Researcher: The starting design is an antibody Fv against an archaeal TfoX N-terminal domain-containing protein, with residues numbered sequentially along each chain.

Target: MPSGANSLEKVRSVLPEITARKMMGEYLLYMDGILFGGIYDDRLLLKITKASSTMLKEYDSALPYDGGGEMILFSEPYDEELLKKVVMAMVPELRK

Starting design: VH: QVQLVQSGAEVKKPGSSVKVSCKASGGDFSKLSISWVRQAPGQGLEWMGGIVISSGMTNYAQKFQGRVTITADESSAYMELSSLRSEDTAVYYCATGDPNTGILDYAYWGQGTLVTVSS VL: DIQMTQSPSTLSASVGDRVTITCRASQNIFKVLAWYQQKPGKAPNLLIYKASKLLTGVPSRFSGSGSGTEFTLTISSLQPDDLATYYCQQQYDGVTFGQGTKVEVK

The predicted pose of the binder on its target:
């Protein structure tokens, strides 16, 4: 199912600095121009990095699509402080 | 408990196409991502592609891009491979994770469909 | 593409032996690694996911470990029912399997 704008606004309420690109009914999410995750089927998925996998130690997983690679499922209701900390830690790792 | 049942064995000539079906039961089909994996005789496992049922989104391994098409209806997924050649002789499996436990790796497999390509 | 290389390709062991199979990834896949068992004429069976998590119903003699680029599957005391080919699989970027390790009776 395509992701709705309400799902994007929930994430923007926690991370107002992000930008988003709609692609195939889903959202790609960027912080400081760095792709860190997305909204797929109204679910917030984060890339697996050293920071995200370490800070979210026993994480749930989801695929954005078949063969798209395992990502961390960040479930609602969002722990806002944790989400902010994780995304901010991921950005330097993902920047080249 | 998801069960996947595939269509029967096929013998095909080079240059033709084959379409293998994979009927799902015992769960909510709309929550599945159905992947297709093949295994040539005496060889290992090779992912071909898959489909997320809820969205219809497909993805294909680059090796098969342009020759493989994966589709689905309300209870089944289908894999069609075109321009067959002898190297495509293999057992073709459908497989899926377990949406109830969140396990993404292939907890459920079809029984396999032997496709033989010979002239 | 991420290549997965298993070693050894073939392993001969006696019932009761400790068996270790290694899988190496061409790049960091964190713990996004599964192990499958396949017997002749049958579909593969998932044993382990996320490198070390045992699927419900899999005997406790099976264990997995590793992260990053190097992973192991261990059978603590080989049983006759464990004679099979074992495959590792990554799902971090695309889907690729190792070439397999066949475990045979000595």
């Amino acid at each position: 199912m395509p992701s709705g704008a309400n799902s994007l606004e929930k994430v923007r309420s926690v991370l107002p600095e992000i930008t988003a690109r709609k692609m195939m009914g889903e959202y790609l999410l960027y912080m400081d121009g760095i792709l860190f995750g997305g909204i797929y089927d109204d679910r917030l998925l984060l890339k697996i990095t050293k920071a995200s996998s370490t800070m979210l130690k026993e994480y749930d997983s989801a695929l954005p699509y078949d063969g798209g690679g395992e990502m961390i499922l960040f479930s609602e209701p969002y722990d806002e402080e944790l989400l902010k900390k994780v995304v901010m830690a991921m950005v330097p790792e993902l920047r080249k | 408990q998801v069960q996947l049942v595939q269509s029967g064995a096929e013998v095909k000539k080079p240059g033709s196409s084959v379409k293998v079906s994979c009927k799902a039961s015992g769960g909510d089909f709309s929550k599945l991502s159905i992947s297709w994996v093949r295994q040539a005789p005496g060889q290992g496992l090779e992912w071909m592609g898959g489909i997320v049922i809820s969205s219809g989104m497909t993805n294909y391994a680059q090796k098969f891009q342009g020759r493989v098409t994966i589709t689905a209806d309300e209870s089944s997924a289908y894999m069609e491979l075109s321009s067959l050649r002898s190297e495509d002789t293999a057992v073709y499996y459908c497989a899926t994770g377990d949406p109830n436990t969140g396990i993404l790796d292939y907890a459920y497999w079809g029984q396999g469909t032997l496709v033989t390509v010979s002239s | 593409d991420i290549q997965m290389t298993q070693s050894p390709s073939t392993l001969s062991a006696s019932v009761g032996d400790r068996v270790t199979i290694t899988c190496r990834a061409s790049q960091n896949i964190f713990k996004v690694l599964a192990w499958y068992q396949q017997k002749p004429g049958k579909a593969p069976n998932l044993l382990i996911y996320k490198a070390s998590k045992l699927l419900t119903g899999v005997p406790s003699r099976f264990s997995g470990s590793g992260s990053g680029t190097e992973f192991t599957l261990t059978i603590s005391s080989l049983q006759p029912d464990d004679l099979a080919t074992y495959y590792c699989q990554q799902q971090y970027d695309g889907v690729t399997f190792g070439q397999g390790t066949k475990v045979e009776v000595k």

How does it sit?

Modeller: All structures and outcomes here are computed, not measured. The Fv sits mostly on target loops. Heavy Ser33, Ser35 and Trp47 hydrogen-bond to target Asp66, and heavy Asn59 to its backbone. Heavy Val52, Met57 and Asn59 lie against target Tyr65, while heavy Leu104 covers target Ser61, Ala62, Leu63 and Glu70. Light Phe30 and Tyr92 meet the target around Ile48, and light Lys53 pairs with target Glu58.

Researcher: Would heavy Ser35Gln tighten or loosen the grip?

Modeller: Loosen it greatly, the prediction says. Glutamine still hydrogen-bonds to target Asp66, and the backbone of heavy Ile51 and Val52 now does too, but Val52 loses target Tyr65. The longer side chain may push the target loop out of position. The starting design remains the parent, our best so far.

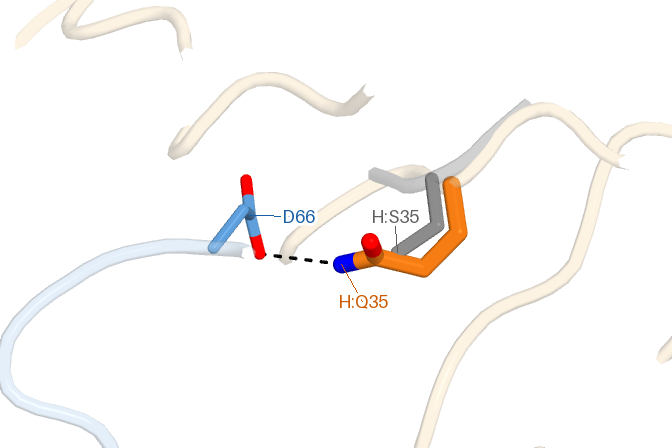
Heavy Ser35Gln beside target Asp66, with the old side chain gray, the new one orange and the target blue. In every panel, a dashed line is a polar contact in that particular model; the text follows the consensus of the predictions, so the two can differ.

Researcher: What happens to binding with heavy Asn59His?

Modeller: It is predicted to weaken. Asparagine in this CDR-H2 position touches target Tyr65 and bonds to the Asp66 backbone. Histidine does neither, resting on target Gly67, and heavy Ser33 loses its bond to Asp66. The ring probably fits poorly so close to the target backbone.

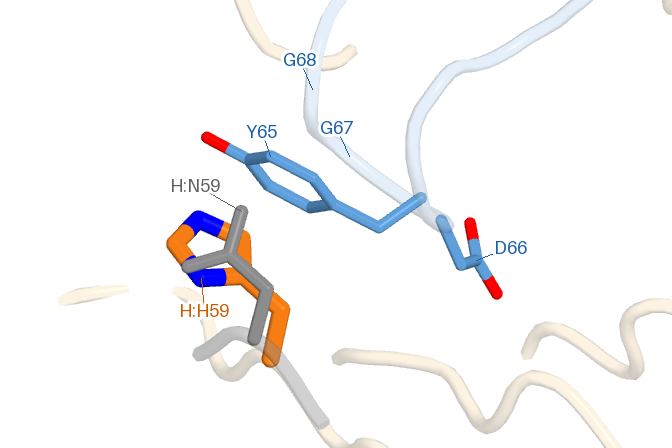
Heavy Asn59His with target Tyr65, Asp66, Gly67 and Gly68.

Researcher: Should heavy Leu104Ser + light Phe30Leu keep, gain or lose binding?

Modeller: Lose some, as modelled. Serine in CDR-H3 hydrogen-bonds to target Glu70 but gives up leucine's packing against that residue and Ala62. In CDR-L1, leucine retains target Ile48 and Thr49 but misses Lys50, which phenylalanine reaches. Light Tyr92 also lets go of Ile48. Reduced nonpolar contact is a plausible cause, though either swap could be responsible.

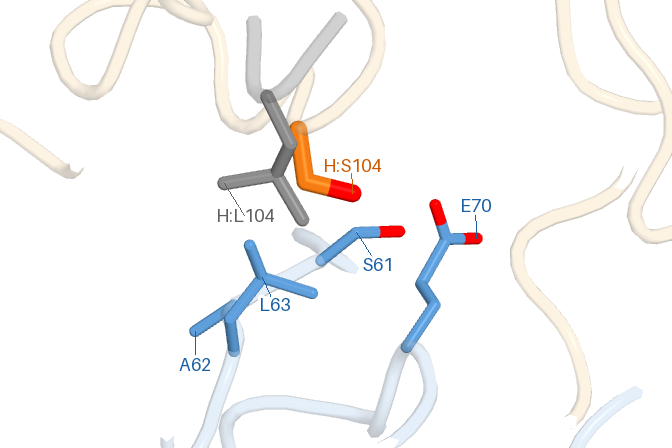
Heavy Leu104Ser with target Ser61, Ala62, Leu63 and Glu70.

Researcher: Does heavy Asn59Gln make the hold tighter or looser?

Modeller: Far looser, by prediction. The candidate has no reliable docked position, so there are no new contacts to examine. Glutamine offers the same amide one carbon farther out, which suggests that length matters beside target Tyr65 and Asp66.

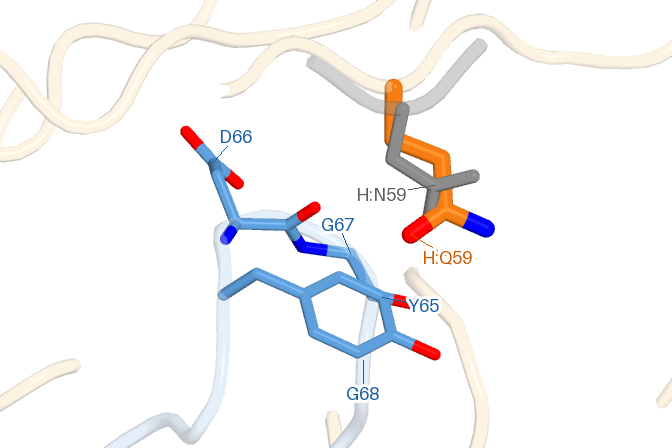
Heavy Asn59Gln with target Tyr65, Asp66, Gly67 and Gly68.

Researcher: What does heavy Gly102Lys + heavy Leu104Val do to binding?

Modeller: Predicted binding improves, making this the parent. Glycine only grazes target Ser61, whereas lysine lies against target Asp60 and Leu73, bringing a positive charge near an acid. Valine, though smaller, keeps all of leucine's partners. The added reach of lysine may explain the gain, but the two CDR-H3 swaps are not separated.

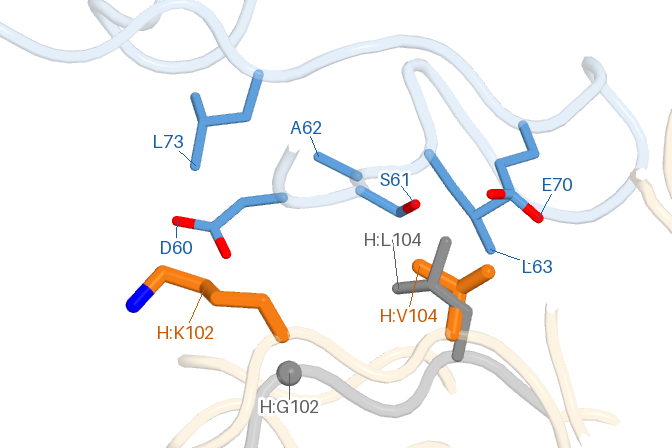
Heavy Gly102Lys + heavy Leu104Val with target Asp60, Ser61, Ala62, Leu63, Glu70 and Leu73.

Researcher: Is heavy Ser55Ala + light Tyr92Asn expected to keep, gain or lose binding?

Modeller: Expected to lose a great deal. Heavy position 55 hardly meets target Met1 with either side chain. Tyrosine in CDR-L3 hydrogen-bonds to the backbone of target Ile48, while the shorter asparagine merely brushes target Gly69. That lost bond is the likelier cause, although the swaps come together.

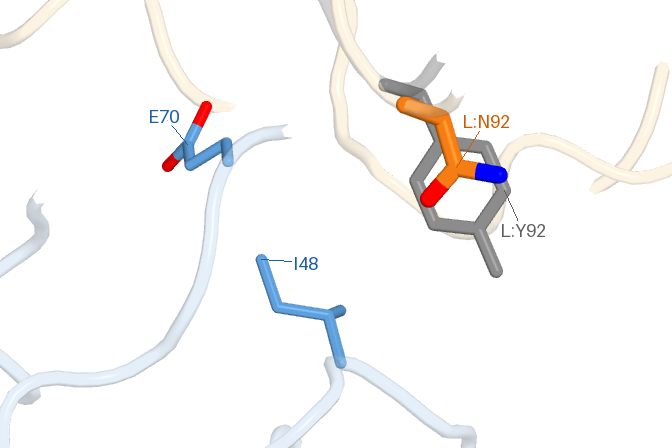
Light Tyr92Asn with target Ile48 and Glu70.

Researcher: Would heavy Gly97Arg tighten or loosen the grip?

Modeller: Tighten it, according to the prediction, so it joins the parent. The contacts don't explain why: neither residue touches the target consistently, and heavy Trp47 loses its bond to target Asp66. Arginine might steady CDR-H3 or complement the acidic site, but that is conjecture.

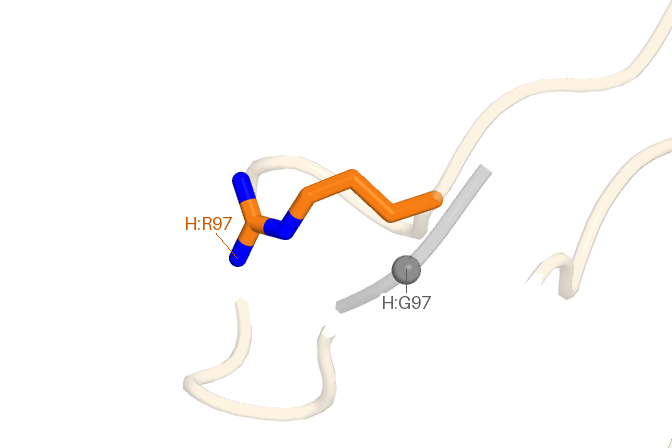
Heavy Gly97Arg, with no target residue near enough to be drawn.

Researcher: What happens if we go with heavy Asn59Thr?

Modeller: Computed binding is roughly unchanged, and the parent stays. Threonine keeps the contact with target Tyr65 and the bond to the Asp66 backbone, dropping one that the parent's asparagine makes to Gly67. Unlike histidine or glutamine, it seems short enough to bond comfortably here.

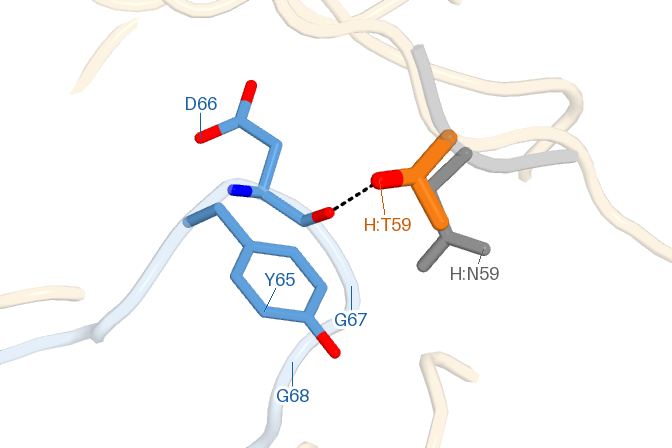
Heavy Asn59Thr with target Tyr65, Asp66, Gly67 and Gly68.

Researcher: Does heavy Ser33Thr + heavy Ile34Glu + light Val32Ile keep, gain or lose binding?

Modeller: It is predicted to lose heavily. Threonine presses on target Asp66, which the parent's serine only skims, and light Ile32 adds target Ile48 to its contact with Glu70. Heavy position 34 scarcely touches Asp66 before or after. These contacts don't account for the loss. Position 34 usually faces into the antibody core, where glutamate would be costly, but no swap is isolated.

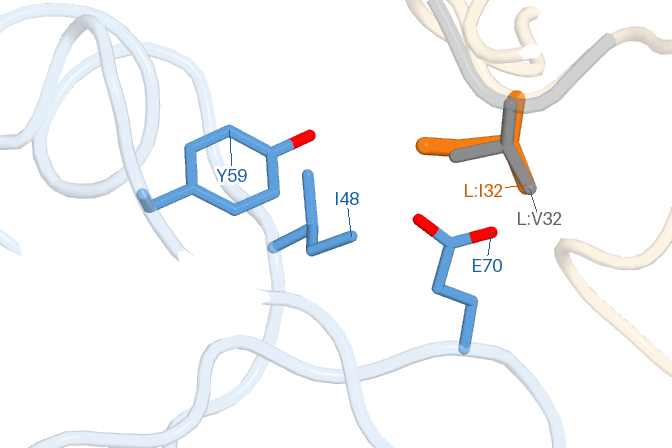
Light Val32Ile with target Ile48, Tyr59 and Glu70.

Researcher: Is the hold tighter or looser with heavy Ser55Asp + heavy Asn59Thr?

Modeller: Neither, the model suggests. Serine has no lasting target contact, while aspartate sits near the like charge of target Glu26 at no evident cost. Threonine keeps the bond to the target's Asp66 backbone but loses Tyr65 and Gly67, and heavy Ser33 settles against Asp66. Neither swap is kept.

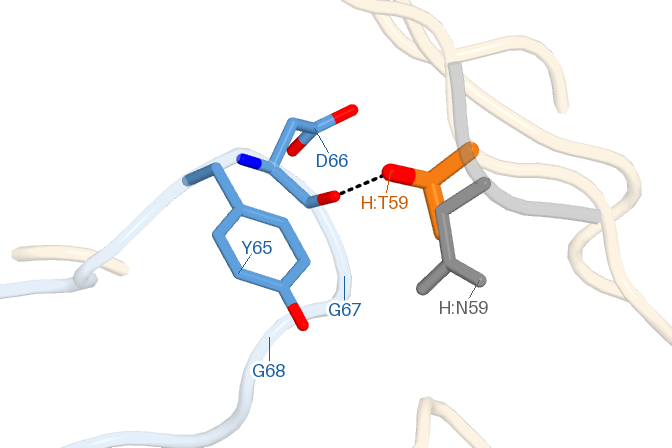
Heavy Asn59Thr with target Tyr65, Asp66, Gly67 and Gly68.

Researcher: How does binding respond to heavy Gly56Asp + heavy Asn59Thr + heavy Ala107Leu?

Modeller: Predicted binding stays about level, so the parent stands. Heavy positions 56 and 107 make no regular target contact in either form, which may be why the changes are tolerated. Threonine holds target Tyr65 and the Asp66 backbone, as it does alone.

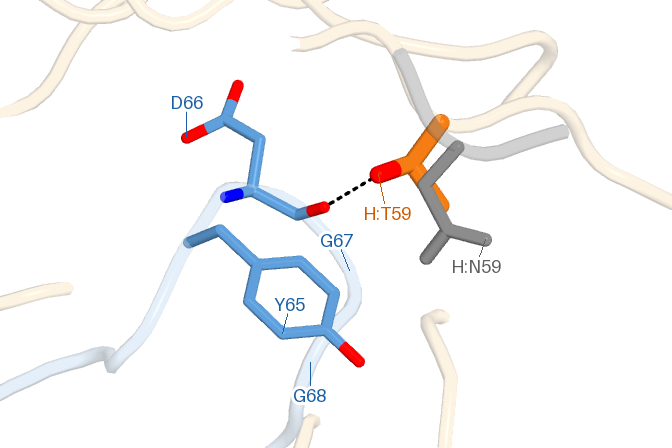
Heavy Asn59Thr with target Tyr65, Asp66, Gly67 and Gly68.

Researcher: Should heavy Gly50Leu keep, gain or lose binding?

Modeller: The predicted loss is large. This CDR-H2 glycine just brushes target Asp66, and with leucine no dependable complex emerges. Glycine's lack of a side chain probably leaves room for the target loop, room that leucine would fill.

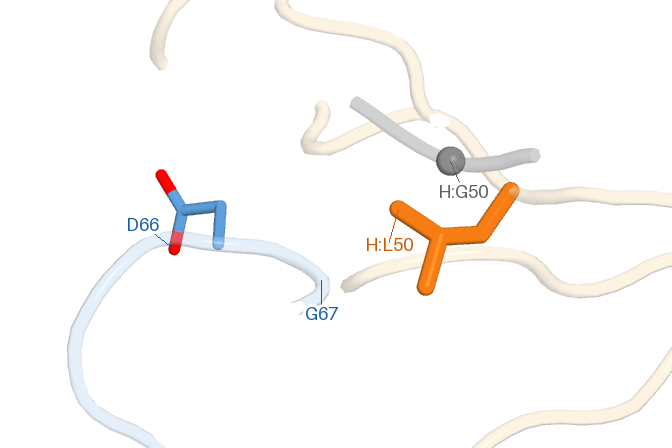
Heavy Gly50Leu with target Asp66 and Gly67.

Researcher: Would heavy Val104Leu + light Phe30Pro + light Lys50Thr tighten or loosen the grip?

Modeller: Loosen it sharply in the model, which cannot place the candidate with confidence. In the parent, light Phe30 covers target Ile48, Thr49 and Lys50, and light Lys50 bonds to target Ser61 and the Tyr59 backbone. Proline lacks the aromatic surface, and threonine the reach. Heavy Leu104 fits the starting design, so the light swaps are the stronger suspects.

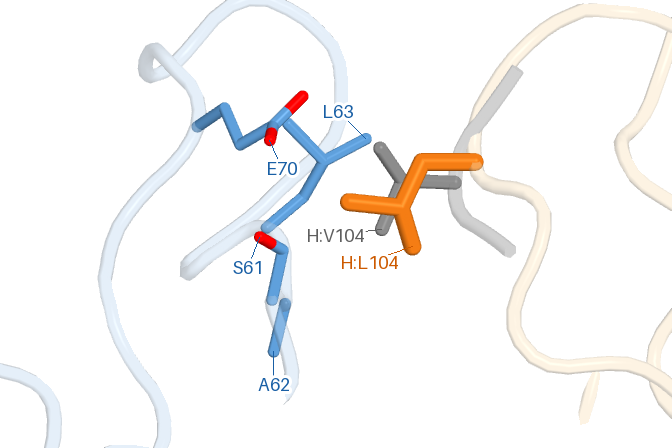
Heavy Val104Leu with target Ser61, Ala62, Leu63 and Glu70.

Researcher: What happens to binding with heavy Asn59Thr + heavy Tyr106Ile + heavy Ala107Leu?

Modeller: It improves in the prediction, and this becomes the parent. Threonine keeps the bond to the target's Asp66 backbone and rests on Gly67 instead of Tyr65. Heavy positions 106 and 107 have no steady hold on the target before or after. However, heavy Ser33 and Ser35 gain contacts with Asp66, and heavy Arg97 reaches target Leu63, as light Gln91 leaves it and heavy Lys102 leaves target Leu73. CDR-H3 may be settling differently. Tyr106Ile is the only swap not already seen in a neutral candidate, but it may need the others.

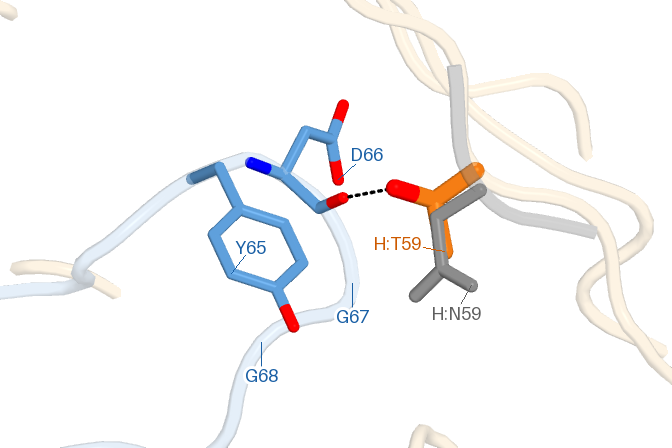
Heavy Asn59Thr with target Tyr65, Asp66, Gly67 and Gly68.

Researcher: Is heavy Met57Phe likely to keep, gain or lose binding?

Modeller: Likely to keep it, as computed. Both side chains lie against target Tyr65, and the ring adds target Met24 without a clear benefit. Either nonpolar residue seems adequate, and methionine stays.

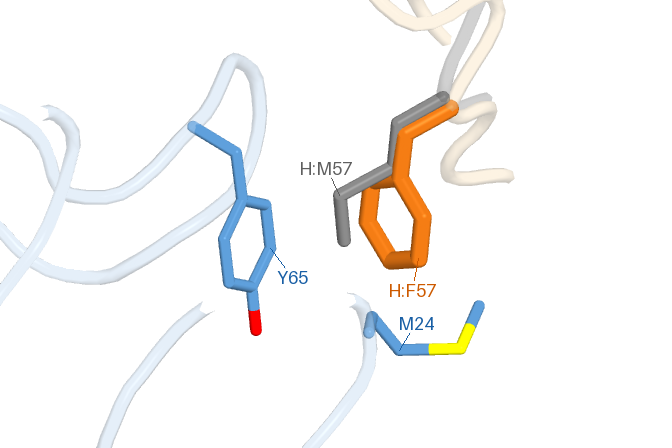
Heavy Met57Phe with target Met24 and Tyr65.

Researcher: Which design is best overall?

Modeller: The one with heavy Asn59Thr + Gly97Arg + Gly102Lys + Leu104Val + Tyr106Ile + Ala107Leu and the original light chain. Its interface is confidently modelled, and it is predicted to bind far better than the start.

Final design: VH: QVQLVQSGAEVKKPGSSVKVSCKASGGDFSKLSISWVRQAPGQGLEWMGGIVISSGMTTYAQKFQGRVTITADESSAYMELSSLRSEDTAVYYCATRDPNTKIVDILYWGQGTLVTVSS VL: DIQMTQSPSTLSASVGDRVTITCRASQNIFKVLAWYQQKPGKAPNLLIYKASKLLTGVPSRFSGSGSGTEFTLTISSLQPDDLATYYCQQQYDGVTFGQGTKVEVK

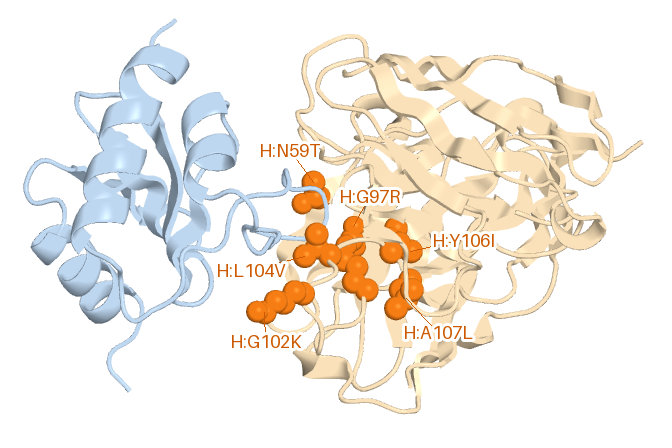
The whole final complex, with the target pale blue, the binder pale orange and side chains that differ from the start as orange spheres.

Researcher: What does this target want from a binder?

Modeller: The predictions favor room and short polar partners around target Asp66: serine at heavy 35, glycine at heavy 50, and asparagine or threonine at heavy 59, with heavy Trp47 alongside. Target Tyr65 suits nonpolar neighbours, namely heavy Val52 and methionine or phenylalanine at heavy 57.

They also favor positive charges facing the target's acids. In the final model, heavy Arg97 forms a salt bridge with target Asp66, heavy Lys102 with Asp60, and light Lys53 with Glu58. Valine or leucine at heavy 104 covers target Ser61 to Leu63. The best design retains light Phe30 and Tyr92 at target Ile48, light Lys50 at Tyr59, and light Gln91 at Glu70.

The predictions argue against larger side chains at heavy 35, 50 and 59. Less certainly, since those swaps come in groups, they argue against a charge at heavy 34, serine at heavy 104, and smaller residues at light 30, 50 and 92.